The target is a RING-type domain-containing protein from Eumetazoa, possibly a single domain of it: MHIDMLMERRIKLEALNNHIICTICQGYLIDATTVTECLHTFCKSCLVKHLEENNTCPTCQQVIHQSHPLNYISFDRTMQDIVYKLVPELQDSEFLEQTTVVGYFPTP

The starting binder is a nanobody (VHH): QVQLVESGGGLVQPGGRLRLSCAASGFTFSDYNMQWYRQSPGTERELVAAIRKFLGLTDYGDSVKGRFTISRDNAKTTVYLEMNSLKPEDTATYYCSAVDNSPRYWGRGTQVTVSS

This is the structural model for those sequences.
Amino acid sequence: MHIDMLMERRIKLEALNNHIICTICQGYLIDATTVTECLHTFCKSCLVKHLEENNTCPTCQQVIHQSHPLNYISFDRTMQDIVYKLVPELQDSEFLEQTTVVGYFPTP
Amino acid sequence: QVQLVESGGGLVQPGGRLRLSCAASGFTFSDYNMQWYRQSPGTERELVAAIRKFLGLTDYGDSVKGRFTISRDNAKTTVYLEMNSLKPEDTATYYCSAVDNSPRYWGRGTQVTVSS
Repeated sequence: MHIDMLMERRIKLEALNNHIICTICQGYLIDATTVTECLHTFCKSCLVKHLEENNTCPTCQQVIHQSHPLNYISFDRTMQDIVYKLVPELQDSEFLEQTTVVGYFPTP
Repeated sequence: QVQLVESGGGLVQPGGRLRLSCAASGFTFSDYNMQWYRQSPGTERELVAAIRKFLGLTDYGDSVKGRFTISRDNAKTTVYLEMNSLKPEDTATYYCSAVDNSPRYWGRGTQVTVSS
């Protein structure tokens, strides 16, 4: 792959990172899950864990639902597809992660 | 001061068309997800359409998919709802909404009435 193409891709990702990074874990979105009313998106595991002790969106602080917040979040196929197209290595990292014992530090 | 001002509502016959506009001011428009909601008397407020700041990605409620189109013009700080093939069931007050990192903003609404 030509070095200019790799640098151009890195520049594009830096410009897009604030749209495709989970603000809870600071990694790229895995199982992108969107709060239906405010359209803020997080990793599924991060959002579900947050909702165990909270009922608000981590980004805008709006109450998602007083008693059943998990009914008002959904998988965002369009966002997840975009993330995988921009960061295809993310799918490979998930596979390779199954074989390592030591911590994994995904970076945008 | 944040303002969302809806316009373009009115009375229209079934099968007709309307175009709603929501003029926004008091915030950086391009940083916000924009949405249209509607509410009829005796019902809960319903999400109609949404358009994200990111790539202008759109989403629609099932009852309006294929008939309504949301769009935004960041230069004019305005979001639109093009409403085609209107039905009596679309009769409602339509509200513009804006969401980013702070509490959601709402407009005051514009009435759409679909009847003979």

The target site combines a helical patch, including H19, M79 and I82, with strands and loops carrying T34, T36 through L39, T41 and D76. The binder's CDR2 reaches the helices, while CDR1, CDR3 and part of the framework meet the stretch around target E37 and C38. Residues are numbered sequentially along each chain, rather than by an antibody scheme.

All structures and binding effects here are computed predictions, and none has been measured. Each variant is compared with the reference, the best design up to that point. Substitutions are always in the binder.

Q: What does V99H do in CDR3?

A: It is expected to hurt. V99 rests against target C38, and with histidine there the binder has no reliable modelled placement. A polar ring may suit this spot less well than an aliphatic side chain.

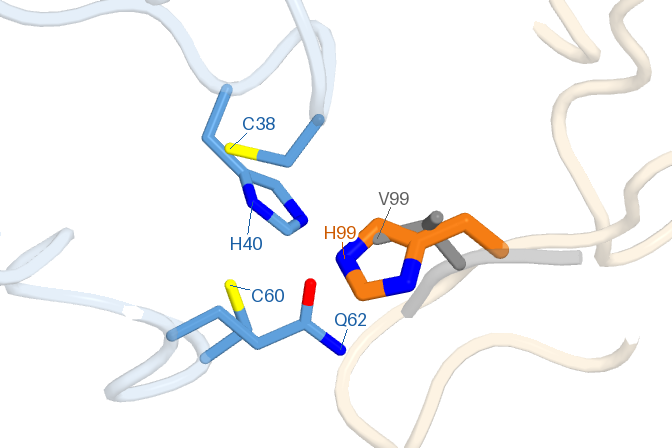
V99H near target C38, H40, C60 and Q62, with the old side chain in gray, the new one in orange and target residues in blue. Only one of the repeated predictions is pictured each time, with dashes for its possible hydrogen bonds; the description keeps to bonds found in a majority of the models.

Q: How does Q35K+F54T, spanning CDR1 and CDR2, compare?

A: Predicted affinity decreases sharply. In the reference, Q35 hydrogen-bonds to the backbone of target E37, and F54 lies against target H19, I20, M79 and I82. The variant's position is uncertain. Lysine may disturb the hydrogen bond, and threonine offers far less nonpolar surface than phenylalanine, but their effects cannot be separated.

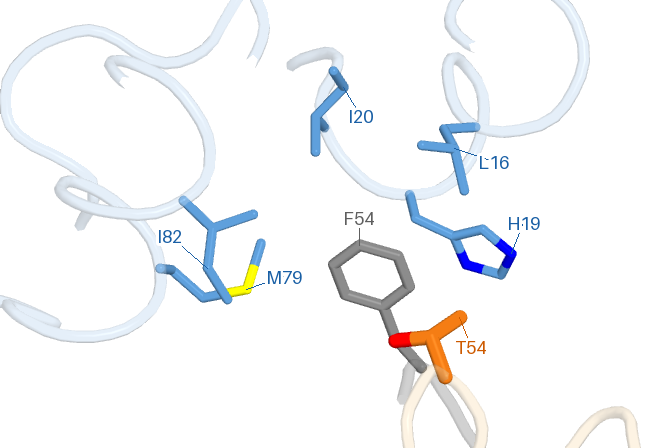
F54T with target L16, H19, I20, M79 and I82, the variant overlaid on the earlier design's pose.

Q: What happens with R52K in CDR2?

A: Predicted affinity increases, and this variant becomes the reference. R52 forms a salt bridge with target D76. Lysine keeps it, adds hydrogen bonds to target T34, T41 and the L39 backbone, and leans on L39 as well. The binder's framework L47 also gains contact with target T36. The compact amino group seems to fit among these polar partners better than arginine's broad tip.

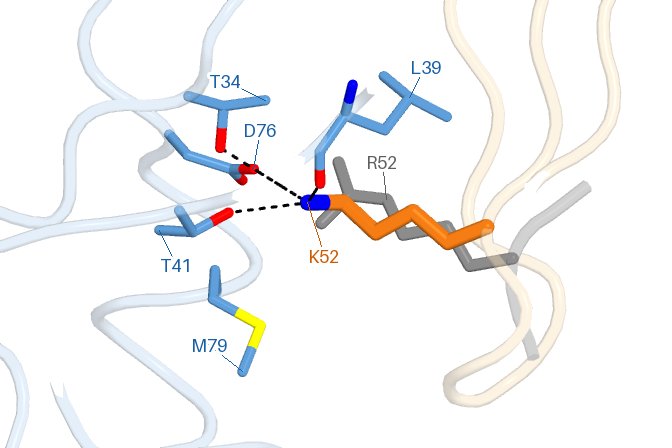
R52K among target T34, L39, T41, D76 and M79.

Q: What is the effect of A50I, also in CDR2?

A: This substitution is expected to hurt badly. A50 sits against target L39, and the isoleucine variant yields no dependable model of the complex. A likely reason is that the space fits a methyl group but cannot take a larger, branched side chain.

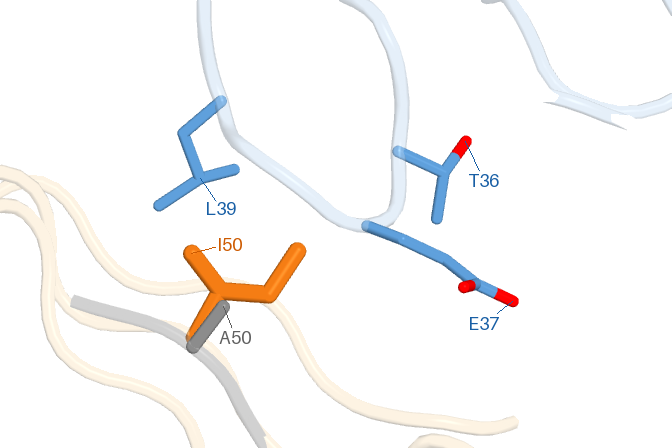
A50I beside target T36, E37 and L39, with the variant superimposed on the earlier design's pose.

Q: And F54Y, which adds a hydroxyl to the CDR2 ring?

A: There is a large decrease in predicted affinity. Phenylalanine nestles into the target's mostly nonpolar helical patch, whereas the tyrosine variant cannot be placed with confidence. The hydroxyl may crowd the patch or be buried without a good hydrogen-bond partner.

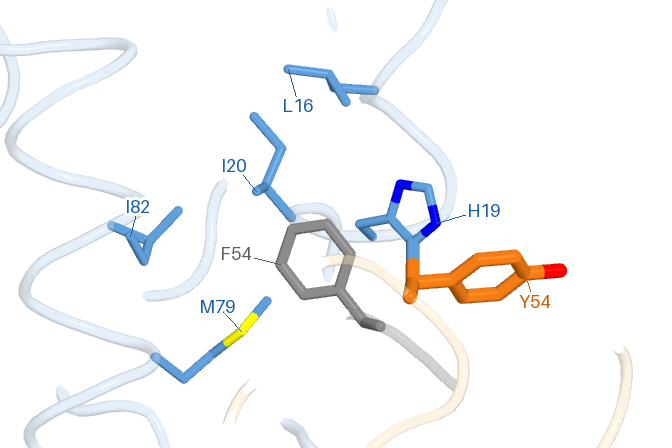
F54Y near target L16, H19, I20, M79 and I82.

Q: How does D100T in CDR3 fare?

A: Predicted affinity decreases. D100 hydrogen-bonds to target H40 through its own backbone, which threonine could in principle also do, so that contact does not explain the result. The variant's binding geometry is unresolved, and a change in loop shape is only a possibility.

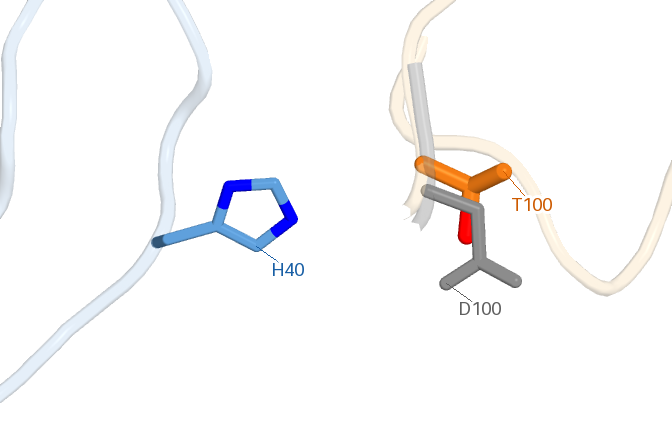
D100T next to target H40.

Q: What about S102V, further along CDR3?

A: It is expected to hurt considerably. S102 only grazes target C60, yet the valine variant has no trustworthy docked structure. The contacts offer no explanation, though a small polar residue may matter to the loop's own conformation.

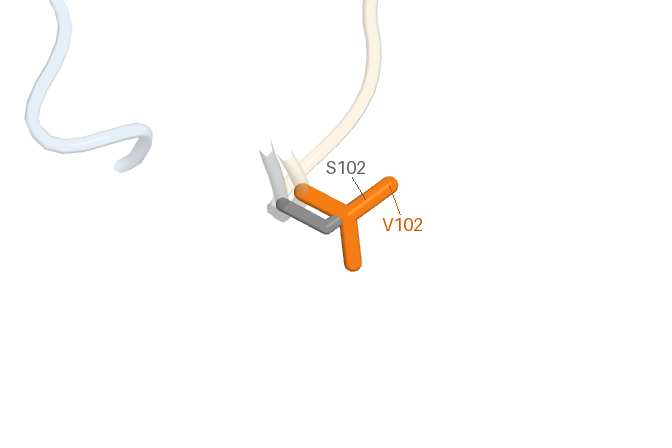
S102V, with no target residue near enough to be drawn.

Q: What comes of N33M+K52G, in CDR1 and CDR2?

A: Predicted affinity decreases steeply. N33 hydrogen-bonds to the backbone of target C38 and touches L39, while K52 ties together target T34, L39, T41 and D76. Methionine lacks asparagine's amide, and glycine removes the lysine side chain altogether. Either loss could matter, and the variant's modelled position is too uncertain to say more.

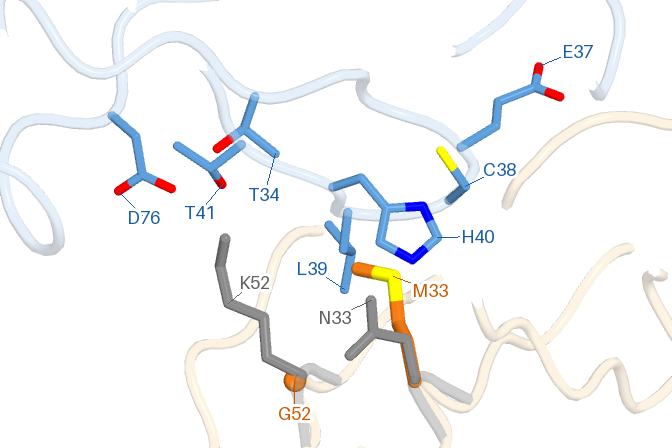
N33M+K52G with target T34, E37, C38, L39, H40, T41 and D76, the variant overlaid on the earlier design's pose.

Q: What does L57I+V99L do across CDR2 and CDR3?

A: The pair is expected to help, and both substitutions enter the reference. I57 covers target T78 and I82, as leucine does. L99 keeps valine's contact with target C38 but loses one with C60. The contacts show no obvious gain, so a subtler improvement in nonpolar fit is plausible. This comparison alone cannot credit either substitution.

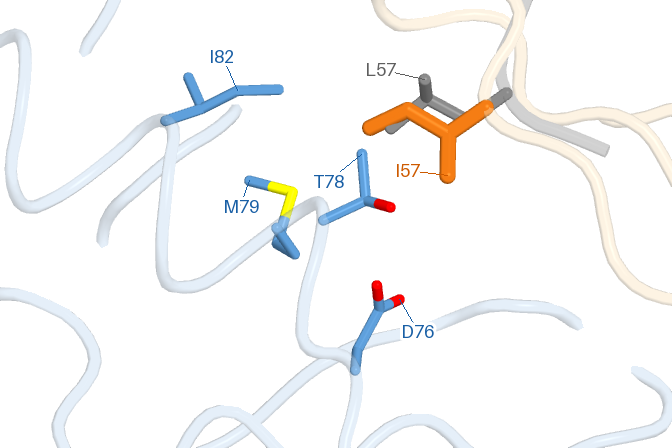
L57I beside target D76, T78, M79 and I82.

Q: How does R104K in CDR3 compare?

A: Predicted affinity decreases. R104 donates a hydrogen bond to the backbone of target E37, whereas lysine only brushes E37 and Q62. The charge is unchanged, which suggests that arginine's reach and hydrogen-bonding geometry are what count here. The same exchange can have opposite effects at positions 52 and 104.

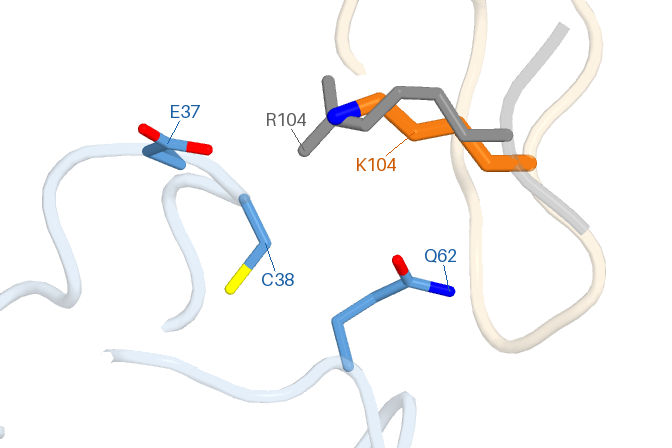
R104K near target E37, C38 and Q62.

Q: What is the result of A50G+F54Y in CDR2?

A: Together they are expected to hurt a great deal. Glycine nearly loses alanine's contact with target L39. F54 now spans target L16, H19, I20, M79 and I82, but tyrosine retains only H19. Binder K52 also loses its hydrogen bond to the L39 backbone. Since F54Y alone has a large predicted cost, glycine's share is unknown.

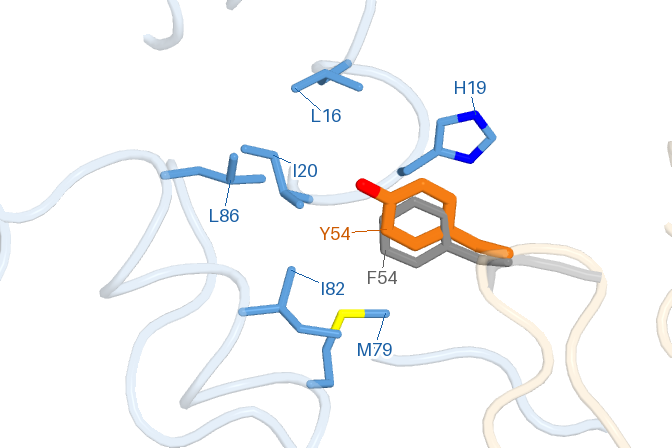
F54Y with target L16, H19, I20, M79, I82 and L86.

Q: What does F54Y do by itself in the reference carrying I57 and L99?

A: Once again, predicted affinity decreases greatly. The phenylalanine's broad contact with the target helices gives way to a complex with no well-defined arrangement. The patch's apparent dislike of the hydroxyl persists in this background.

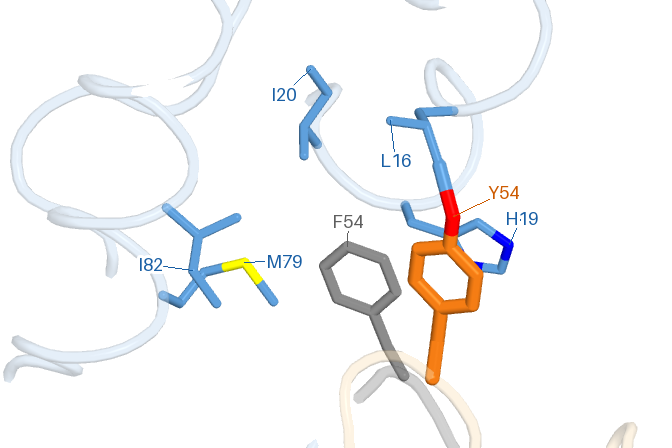
F54Y alongside target L16, H19, I20, M79 and I82.

Q: What happens when L99V restores the original CDR3 residue?

A: The reversal is expected to hurt. Both side chains touch target C38, but with valine, binder L47 loses contact with target E37 and binder I57 with target I82. This suggests that leucine contributes in this background, perhaps by influencing how the whole binder sits.

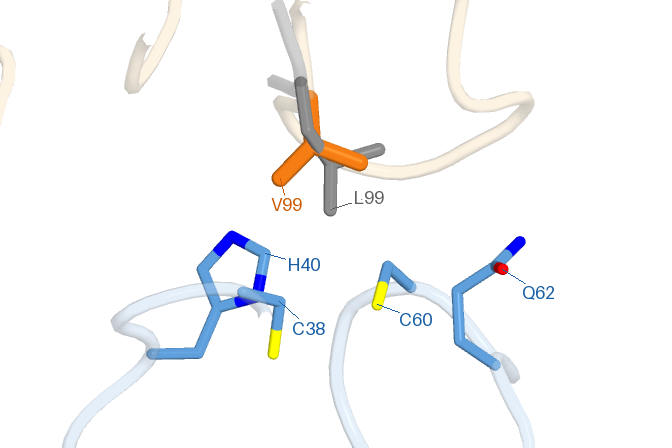
L99V near target C38, H40, C60 and Q62.

Q: What is the effect of D59L in CDR2?

A: Predicted affinity increases, making this the new reference. D59 only skims target T36 and S74, while leucine settles against T34 and D76. Binder Q35 gains a hydrogen bond to the target's T36 backbone and contact with L39. In exchange, binder N33 and K52 lose their hydrogen bonds to the C38 backbone and T34, respectively, and binder L47 leaves E37. Added packing and the removal of a negative charge near target D76 probably outweigh those losses.

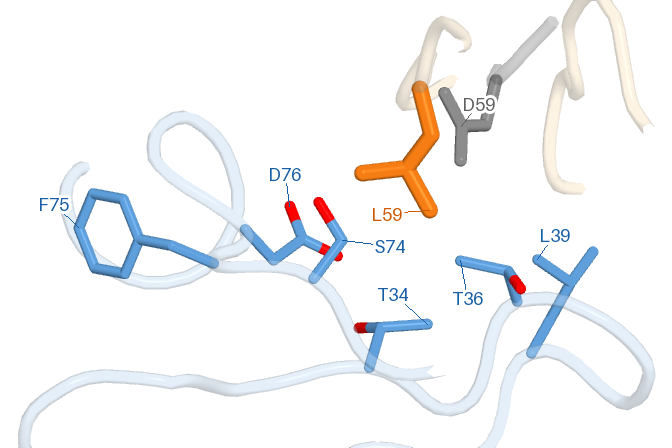
D59L among target T34, T36, L39, S74, F75 and D76.

Q: How does L55K in CDR2 fare?

A: It is expected to hurt. L55 makes only marginal contact with target I82, and lysine lies against it more fully. Binder K52 and N101 also gain hydrogen bonds to target T34 and H40, respectively. These gains do not account for the outcome, although a charge beside the nonpolar patch may be unfavorable.

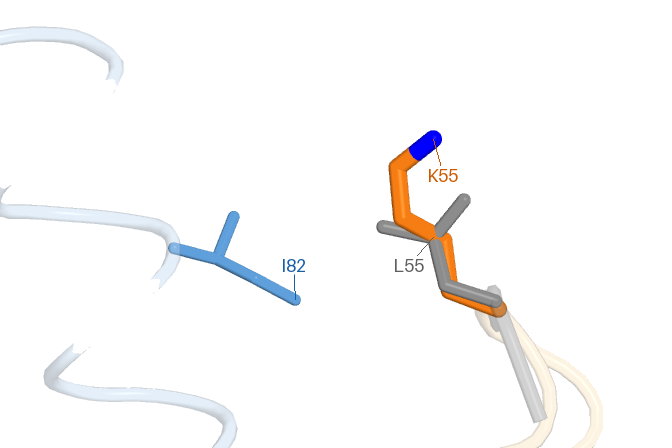
L55K next to target I82.

Q: What does L99V do with L59 in place?

A: Predicted affinity is essentially unchanged, and the reference keeps L99. Either residue contacts target C38. With valine, binder K52 and N101 gain hydrogen bonds to target T34 and H40, and binder R104 gains a salt bridge with target E37, but binder F54 loses contact with target L16. These shifts may offset one another, so leucine's advantage appears to depend on the background.

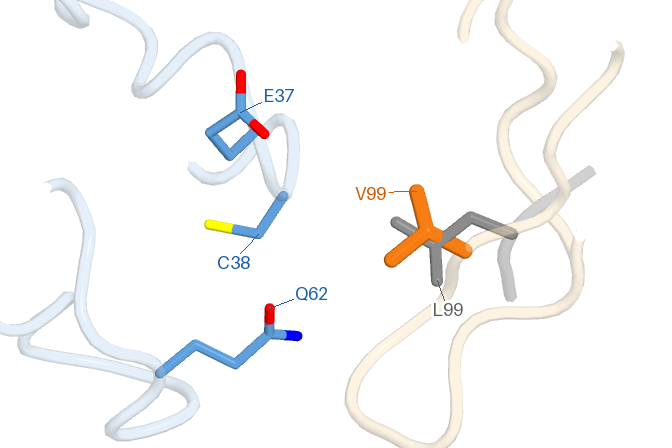
L99V beside target E37, C38 and Q62.

Q: Which design is best overall?

A: The best is R52K+L57I+D59L+V99L, with a confidently modelled interface and a large increase in predicted affinity over the start.

Its sequence is: QVQLVESGGGLVQPGGRLRLSCAASGFTFSDYNMQWYRQSPGTERELVAAIKKFLGITLYGDSVKGRFTISRDNAKTTVYLEMNSLKPEDTATYYCSALDNSPRYWGRGTQVTVSS

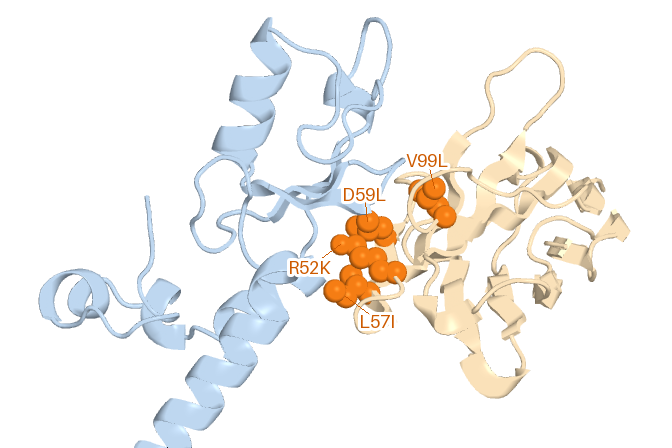
The whole final complex, with the target in pale blue, the binder in pale orange and side chains that differ from the start as orange spheres.

Q: What does this target want from a binder?

A: On the target's helices, the predictions favor nonpolar side chains: phenylalanine at binder position 54 against L16, H19 and M79, and an aliphatic residue such as I57 against T78, M79 and I82. Around target D76, they favor lysine at 52, which forms a salt bridge and also hydrogen-bonds to target T41, together with leucine rather than aspartate at 59.

Beside target L39, small A50 is preferred to isoleucine, and target C38 is best met by an aliphatic residue at 99, with leucine matching or beating valine. Target E37 takes hydrogen bonds from binder Q35, Y37 and R104, the last preferred over lysine. Binder N33 and L47 complete the interface against target L39 and T36, though neither is varied alone.

The predictions argue against tyrosine at 54, added bulk at 50, lysine at 55 and histidine at 99. They also favor leaving D100 and S102 in place over the replacements tried, even though those side chains do little directly at the interface.